# Designing a nanobody against a Tsukamurella C40 family peptidase

The target was a C40 family peptidase from Tsukamurella.

Target sequence: MQAALSRTGLPYSYGSAGPNSFDCSGLVYWSMKQAGMSVPRDSYGQLGGGRPVPVADLQPGDVVIYNGGSHAALYIGSGKVVHSVNYGTPVKVSPLNEMSVYAVRRY

Starting nanobody, numbered sequentially along the chain: DVQLQESGGGLVQAGGSLRLSCAASGSVDSFHSMGWWRQAPGKEREFVARISRGGEINLADSVKGRFTISIDSAENTLALQMNRLKPEDTAVYYCFAVLDENYWGQGTQVTVSS

A model of the two together, with the target as the first chain:
């Protein structure tokens, strides 16, 4: 969680997993690695790993999957996620429900 | 609520310099990060420079050696020193900050003539 917040303001780059640019799953991958955890590199793999968590039980550090598996973010509490969305958008904080949550995974 | 206001833009000849400032209503030392992004007509916004609360500085490759980012805590401002400006640096430059939300300034136009 803190590792991901340290990357705010940095650019999106397809295929990147840090430390200075990230795609969506790359930010999750890099951040989990800083905490000593290994997760799959892509968002579909991240959807398939860990254990399922109901949205009502979200805790900081949970992986939030959007768009049927194609987008991944990290929950930081208080109804917010941190993610790297697309070119032209910095790594940023967003409301959890800005997009429809597809799944939540806890590693 | 945080407000960001840019200043210092303008017209300058290639090879010249400009200094942009971004005044913040909240303490510049409290943000997770602050930085500058730019957008040329018809293009996506692109990363220029960023400084974190811990003092980590990141610059886009296209501006390394020419641009310097800094925070002035006494003036409560973020600055971008732009030297050896090129026509391809022409864009609207936006100040950016992250705290509990994402904050953007309104942008300041920089035009570099050949």
């Amino acid at each position: 969680m803190q590792a991901a917040l340290s990357r705010t303001g940095l650019p999106y780059s397809y295929g990147s997993a840090g430390p200075n640019s990230f795609d969506c799953s790359g930010l999750v991958y890099w951040s989990m690695k800083q905490a000593g955890m290994s997760v799959p590199r892509d968002s579909y793999g991240q959807l398939g790993g860990g254990r399922p968590v109901p949205v009502a039980d979200l805790q900081p550090g949970d992986v939030v999957i959007y768009n049927g598996g194609s987008h991944a973010a990290l929950y930081i509490g208080s109804g917010k996620v941190v993610h790297s969305v697309n070119y032209g958008t910095p790594v940023k904080v967003s409301p959890l429900n800005e997009m429809s949550v597809y799944a939540v995974r806890r590693y | 609520d945080v407000q960001l206001q840019e200043s210092g833009g303008g017209l300058v000849q290639a090879g010249g310099s400009l200094r942009l400032s971004c005044a913040a209503s909240g303490s510049v030392d409290s943000f997770h990060s602050m930085g500058w992004w730019r957008q040329a007509p018809g293009k996506e916004r692109e990363f220029v420079a960023r400084i974190s609360r811990g003092g980590e500085i990141n610059l886009a490759d296209s501006v390394k050696g020419r641009f310097t980012i800094s925070i002035d805590s006494a003036e409560n401002t973020l600055a971008l020193q732009m030297n050896r400006l090129k026509p391809e640096d022409t864009a609207v430059y936006y100040c950016f900050a992250v705290l509990d939300e994402n904050y953007w300034g309104q942008g300041t136009q920089v035009t570099v003539s050949s």

Every structure and binding effect described here was predicted by a model rather than measured.

## The CDR3 loop

The first candidate made four substitutions in the nanobody's CDR3: phenylalanine 96 to histidine, leucine 99 to alanine, aspartate 100 to asparagine and glutamate 101 to tryptophan. Computed binding went up sharply, and all four were kept. Glu101 had only grazed the target's Lys80, whereas Trp101 lay against target residues Lys80, Val93, Ser94 and Pro95. Asn100 preserved a backbone hydrogen bond to Lys80, position 99 stayed out of steady contact, and His96 touched the target's Pro90 but no longer its Gly9. The broad tryptophan ring is a plausible source of the gain, though it was never tested alone.

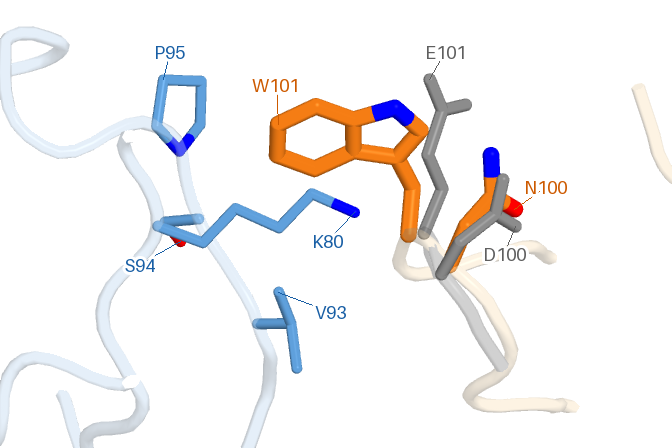
Glutamate 101 to tryptophan and aspartate 100 to asparagine near target Lys80, Val93, Ser94 and Pro95, with old side chains gray, new ones orange and target residues blue. The close-ups each come from a single predicted structure, whose polar contacts are dashed; some don't hold up in repeat predictions, and the text doesn't count them.

Next came asparagine 102 to leucine. Predicted binding improved, making this the best design so far. Asparagine had rested on the target's Lys92, and leucine reached Pro90 as well. A proline ring and a lysine's hydrocarbon stem probably suit a nonpolar neighbor. Elsewhere, the nanobody's His32 gained contact with target Thr8, while a few contacts faded, including Asn100's hydrogen bond.

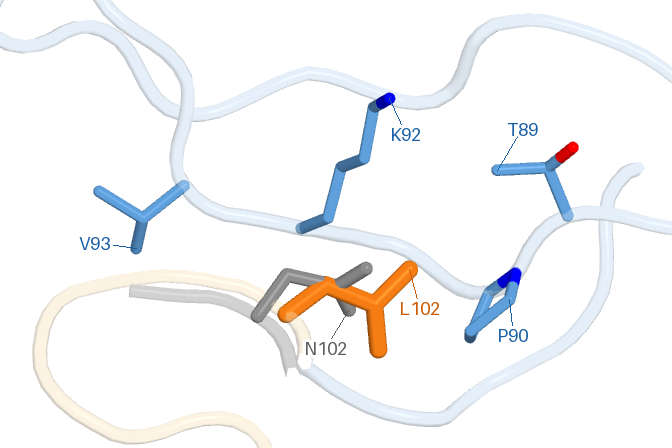
Asparagine 102 to leucine, beside target Pro90 and Lys92.

Changing leucine 102 to isoleucine made the nanobody less likely to bind, by the model, so leucine stayed. Both touched the target's Pro90 and Lys92, so the contacts do not explain the difference. Isoleucine branches closer to the backbone and may fit less comfortably.

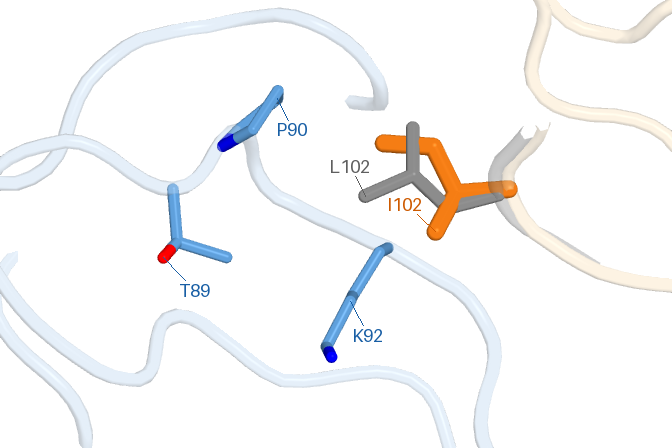
Leucine 102 to isoleucine, with target Pro90 and Lys92.

With alanine 99 to asparagine, computed binding fell steeply, and alanine was retained. Either residue only brushed the target's Val93, but the nanobody's Trp101 lost its contacts with target Lys80, Val93 and Ser94. Position 99 may matter by shaping the loop that presents the tryptophan.

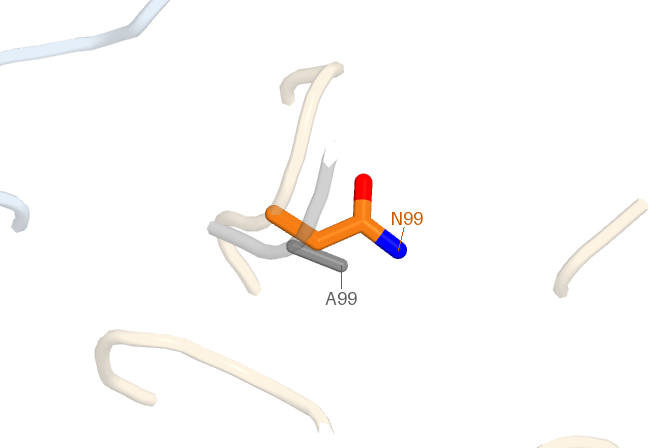
Alanine 99 to asparagine, with no target residue close enough to draw.

Another candidate combined histidine 32 to phenylalanine in CDR1 with histidine 96 to lysine, asparagine 100 to tryptophan and leucine 102 to glutamine. Predicted binding was greatly reduced, and the set was dropped. Beforehand, His32 had touched the target's Leu5 and Thr8, His96 its Gly9 and Pro90, and Leu102 its Pro90 and Lys92, with Asn100 at the fringe. Afterward the model could not place the nanobody reliably, and no single substitution can be blamed.

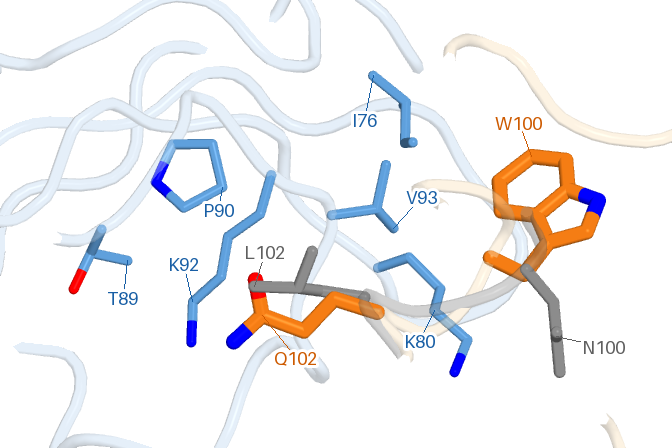
Leucine 102 to glutamine and asparagine 100 to tryptophan, near target Lys80, Pro90, Lys92 and Val93.

## Around the target's Gly9 and Leu10

In CDR2, asparagine 58 to phenylalanine lowered computed binding and was not kept. Asn58 had leaned on the target's Leu10 and hydrogen-bonded to its Asn20. The ring touched both, plus target Pro11, but could not form that bond. The polar link was apparently worth more than the added surface.

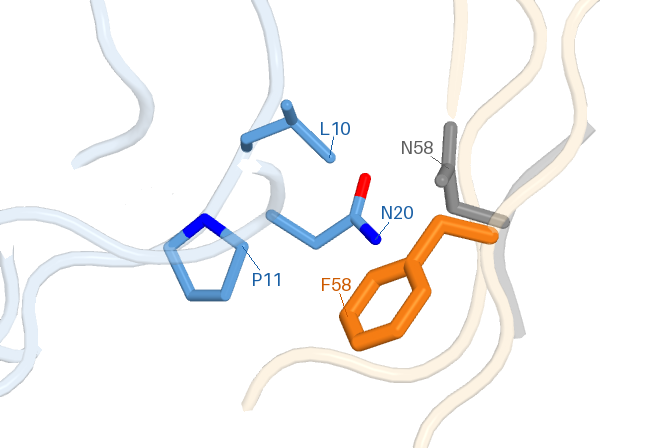
Asparagine 58 to phenylalanine, among target Leu10, Pro11 and Asn20.

Back in CDR3, histidine 96 to threonine raised computed binding, and this became the best design so far. Histidine had sat against the target's Gly9 and Pro90, while threonine made no lasting contact with the target. The contacts offer no explanation, but a smaller side chain may have relieved crowding or better suited the nanobody's own strand.

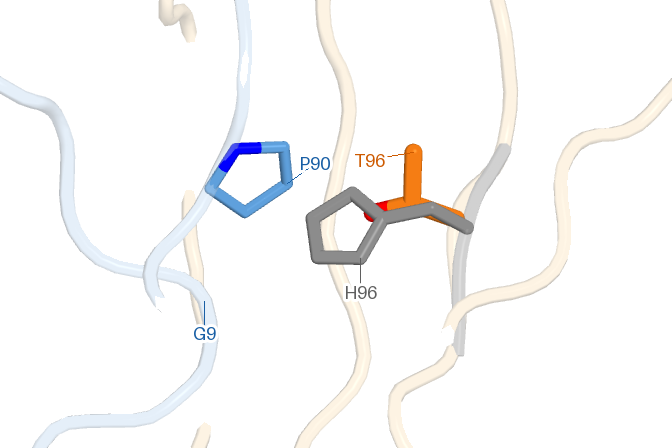
Histidine 96 to threonine, near target Gly9 and Pro90.

## CDR1 and CDR2 at the loop around Thr8

Substituting arginine 50 to phenylalanine in CDR2 left the nanobody far less likely to bind, by the model, and arginine stayed. Arg50 had hydrogen-bonded to the backbone of the target's Ser6 and Thr8 and lain along its Gly9 and Leu10, despite the like charge of target Arg7 nearby. Phenylalanine cannot supply those bonds, which may be why no dependable arrangement of the complex emerged.

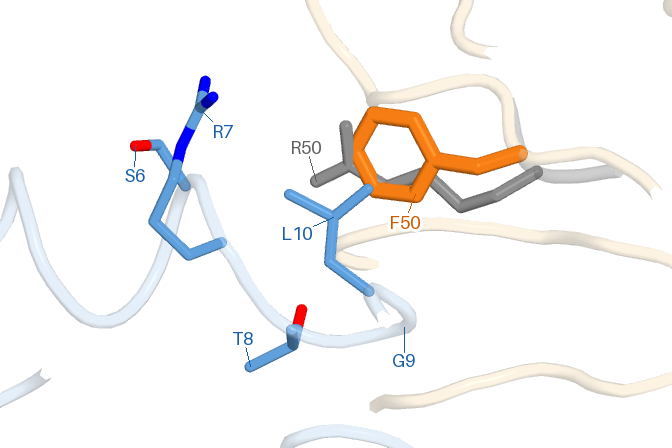
Arginine 50 to phenylalanine, beside the target stretch from Ser6 to Leu10.

In CDR1, serine 33 to arginine greatly reduced predicted binding and was discarded. Ser33 had hydrogen-bonded to both the backbone and side chain of the target's Thr8. With arginine, the model was unsure where the nanobody belonged. A serine bonding at such short range probably leaves little room for a long side chain.

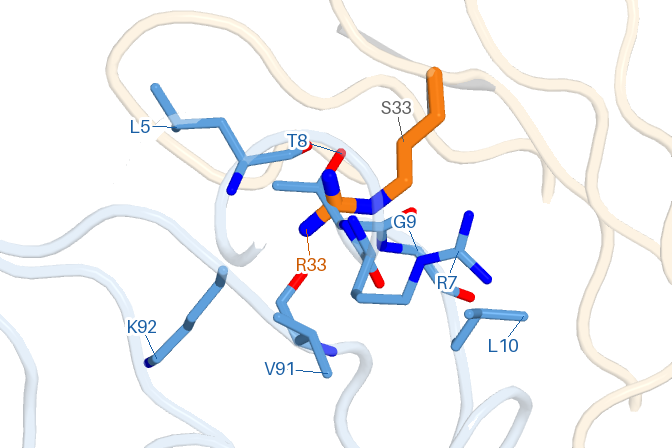
Serine 33 to arginine, overlaid on the earlier design's pose near target Arg7, Thr8 and Gly9.

The next candidate joined arginine 50 to glutamine with valine 98 to glutamine, alanine 99 to tyrosine and asparagine 100 to phenylalanine. Computed binding dropped a long way, and none was kept. Gln50 preserved arginine's hydrogen bonds to the target backbone. Gln98 touched target Thr8, as valine had, and added a bond to the backbone of Val93. Phe100 settled on target Lys80, while Tyr99 found no steady partner. However, the nanobody's His32 lost contact with Thr8, and its Asn58 lost the bond to target Asn20. New contacts evidently did not ensure a better fit, though the cause cannot be isolated.

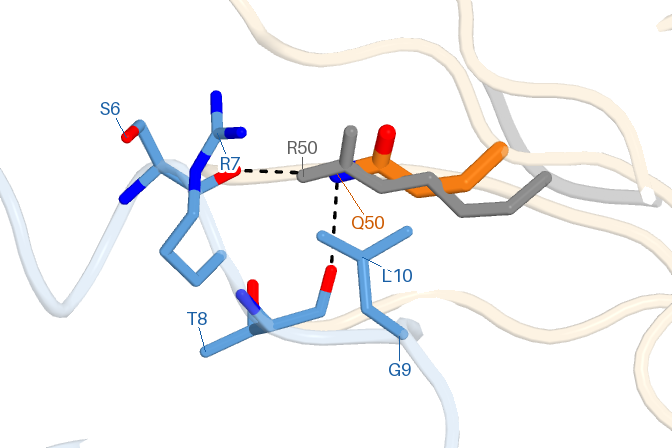
Arginine 50 to glutamine, alongside target Ser6, Thr8, Gly9 and Leu10.

Serine 33 to glutamine brought a large fall in predicted binding, so serine remained. Although glutamine can form hydrogen bonds, it merely rested on the target's Thr8, and the neighboring His32 came away from target Leu5 and Thr8. Polarity seemed insufficient without serine's short reach.

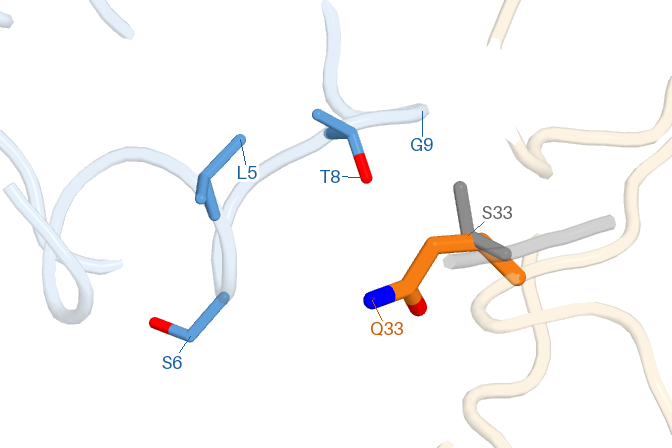
Serine 33 to glutamine, near target Leu5, Ser6, Thr8 and Gly9.

With asparagine 58 to lysine, the nanobody was much less likely to bind, by the model, and the substitution was rejected. Asparagine's contacts with the target's Leu10 and Asn20 gave way to an uncertain placement of the whole nanobody. Like phenylalanine, lysine probably could not reproduce the compact amide's pairing with Asn20.

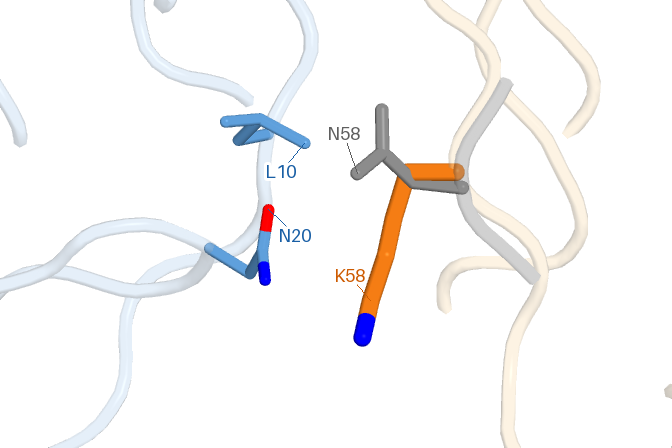
Asparagine 58 to lysine, with target Leu10 and Asn20.

Changing arginine 50 to aspartate sent computed binding far down, and it was not adopted. A negative charge might seem a good match for the target's Arg7, but the model found no convincing complex. Aspartate is short and cannot donate hydrogen bonds to backbone carbonyls, so it probably could not replace arginine's hold on target Ser6 and Thr8.

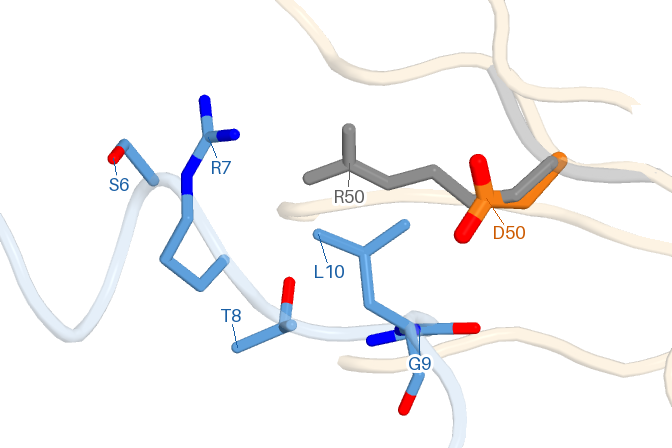
Arginine 50 to aspartate, overlaid on the earlier design's pose beside target Ser6 through Leu10.

Predicted binding after serine 33 to isoleucine was greatly reduced, and serine stayed. The substitution put a branched hydrocarbon where a hydroxyl had bonded to the target's Thr8, and no reliable binding position resulted. Both bulk and lost polarity may have contributed.

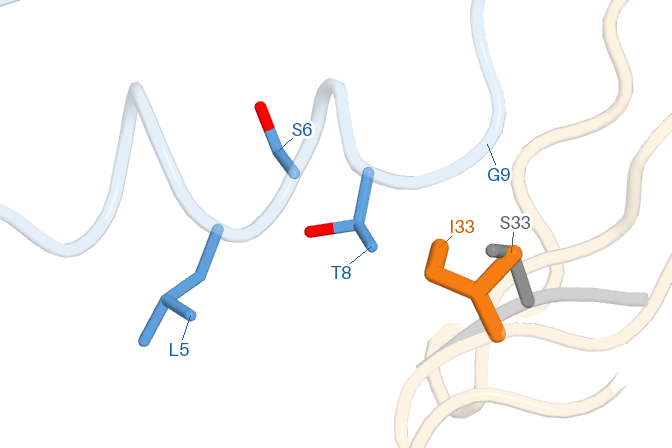
Serine 33 to isoleucine, near target Leu5, Ser6, Thr8 and Gly9.

Arginine 50 to leucine also cut computed binding heavily and was dropped. Leucine still lay against the target's Gly9 and Leu10, but the backbone hydrogen bonds disappeared, as did the contact between the nanobody's His32 and target Thr8. Nonpolar contact alone seemed too little here, even with the like charge near target Arg7 removed.

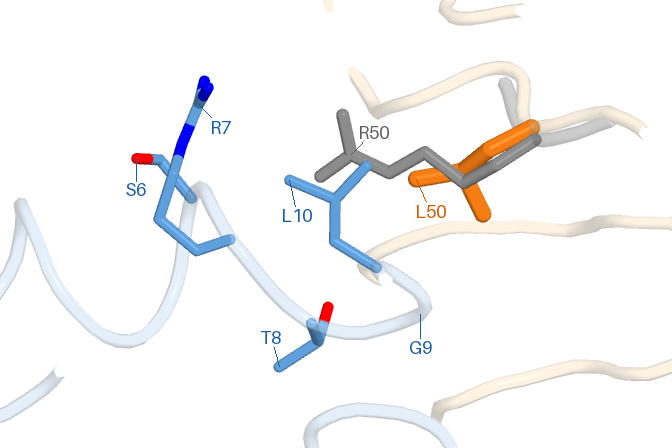
Arginine 50 to leucine, against target Ser6 through Leu10.

The candidate carrying serine 33 to aspartate was far less likely to bind, by the model, and was set aside. Serine's bonds to the target's Thr8 gave way to a complex the model could not settle on. Aspartate is fairly small, but it probably brought a charge into a tight space while removing a hydrogen-bond donor.

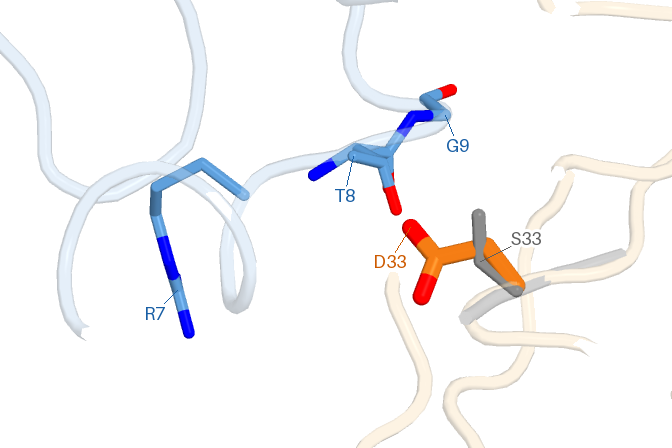
Serine 33 to aspartate, overlaid on the earlier design's pose near target Arg7, Thr8 and Gly9.

## Across CDR1 and CDR3

Serine 33 to proline was tried with valine 98 to isoleucine, asparagine 100 to glutamine and leucine 102 to tryptophan. Predicted binding was sharply reduced, and all were discarded. Ser33 and Val98 had both met the target's Thr8, and Leu102 its Pro90 and Lys92, but the new candidate had no trustworthy placement. Losing the serine hydroxyl is a reasonable suspect, though the other substitutions may share the blame.

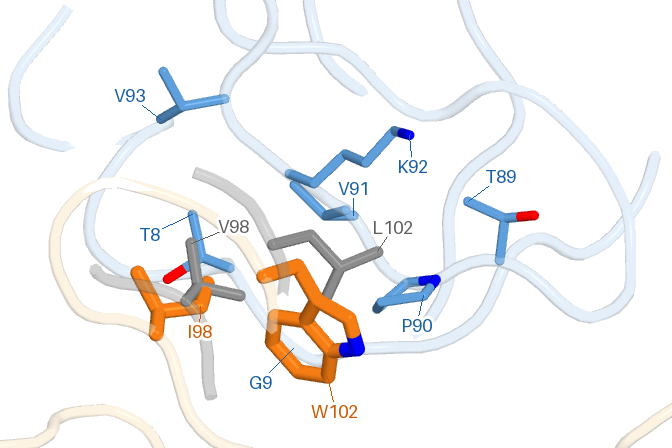
Leucine 102 to tryptophan and valine 98 to isoleucine, near target Thr8, Pro90, Lys92 and Val93.

With serine 33 to phenylalanine, computed binding went down substantially, and serine was retained. The ring pressed on the target's Thr8 and Gly9 without making serine's hydrogen bonds, and the nanobody's His32 lost touch with Thr8. Extra surface again appeared a poor trade for a well-placed hydroxyl.

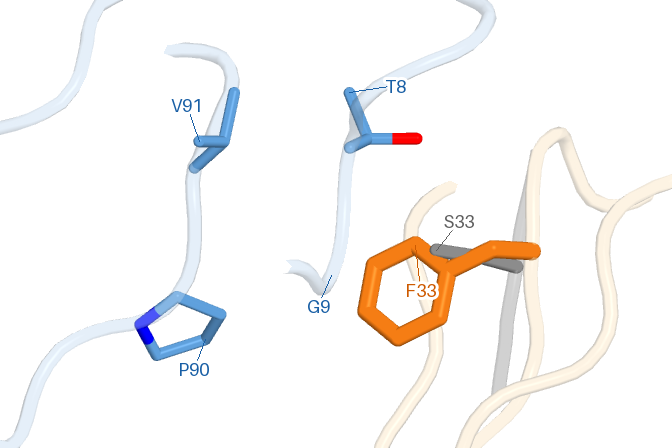
Serine 33 to phenylalanine, beside target Thr8, Gly9, Pro90 and Val91.

A further candidate combined serine 30 to arginine, histidine 32 to tyrosine, asparagine 100 to aspartate and leucine 102 to asparagine. Predicted binding was much reduced, and the set was not kept. Position 30 stayed clear of the target, positions 100 and 102 kept their partners, and Tyr32 added target Val93 to histidine's contacts. Meanwhile, the nanobody's Trp101 pulled away from target Lys80, Val93 and Ser94. That loss echoed the Asn99 candidate and may explain the decline, though the substitution responsible is unknown.

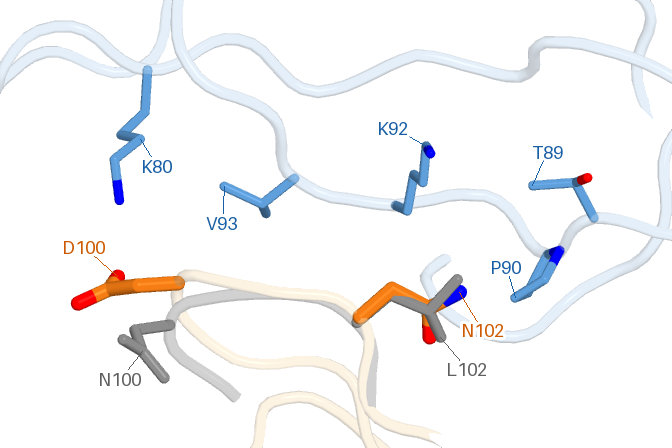
Leucine 102 to asparagine and asparagine 100 to aspartate, near target Lys80, Pro90, Lys92 and Val93.

## What this target wants

The best design overall was the Thr96 candidate, which also carried Ala99, Asn100, Trp101 and Leu102. Its interface was confidently modelled, and its predicted binding was far better than the starting nanobody's.

Final sequence: DVQLQESGGGLVQAGGSLRLSCAASGSVDSFHSMGWWRQAPGKEREFVARISRGGEINLADSVKGRFTISIDSAENTLALQMNRLKPEDTAVYYCTAVANWLYWGQGTQVTVSS

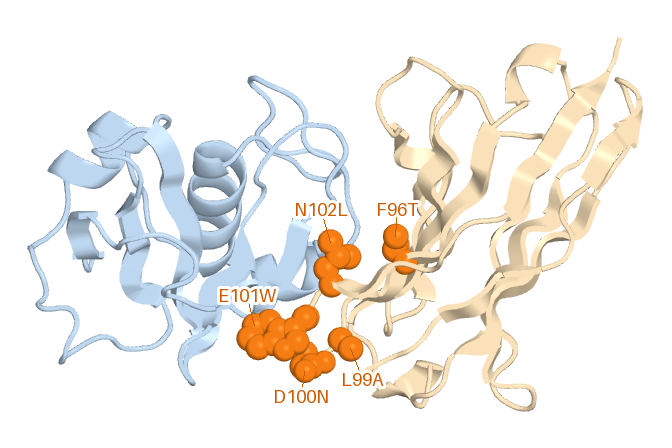
The whole final complex, with the target pale blue, the nanobody pale orange and side chains that differ from the start as orange spheres.

Along the target's Ser6 to Leu10, the predictions favored precise polar contacts: the small hydroxyl of the nanobody's Ser33 at Thr8, and the long Arg50 donating hydrogen bonds to the backbone. They also favored the compact amide of Asn58 beside target Asn20. Every candidate that replaced one of these three did worse.

In CDR3, the predictions favored designs with a broad aromatic, Trp101, over target Lys80 and Val93 to Pro95, and with Leu102 on target Pro90 and Lys92. The small Thr96 and Ala99 did well with little direct contact. The rest of the modelled interface came from the nanobody's His32 and Val98 at target Thr8, the salt bridge from Glu56 to target Arg7, and framework residues Trp37, Arg45, Phe47 and Trp104 around target Pro11 and Gly88 to Pro90. None of these was varied alone.

The predictions argued against bulk or charge at nanobody position 33, nonpolar or acidic residues at 50, phenylalanine or lysine at 58, isoleucine at 102, and any substitution that loosened Trp101 from the target.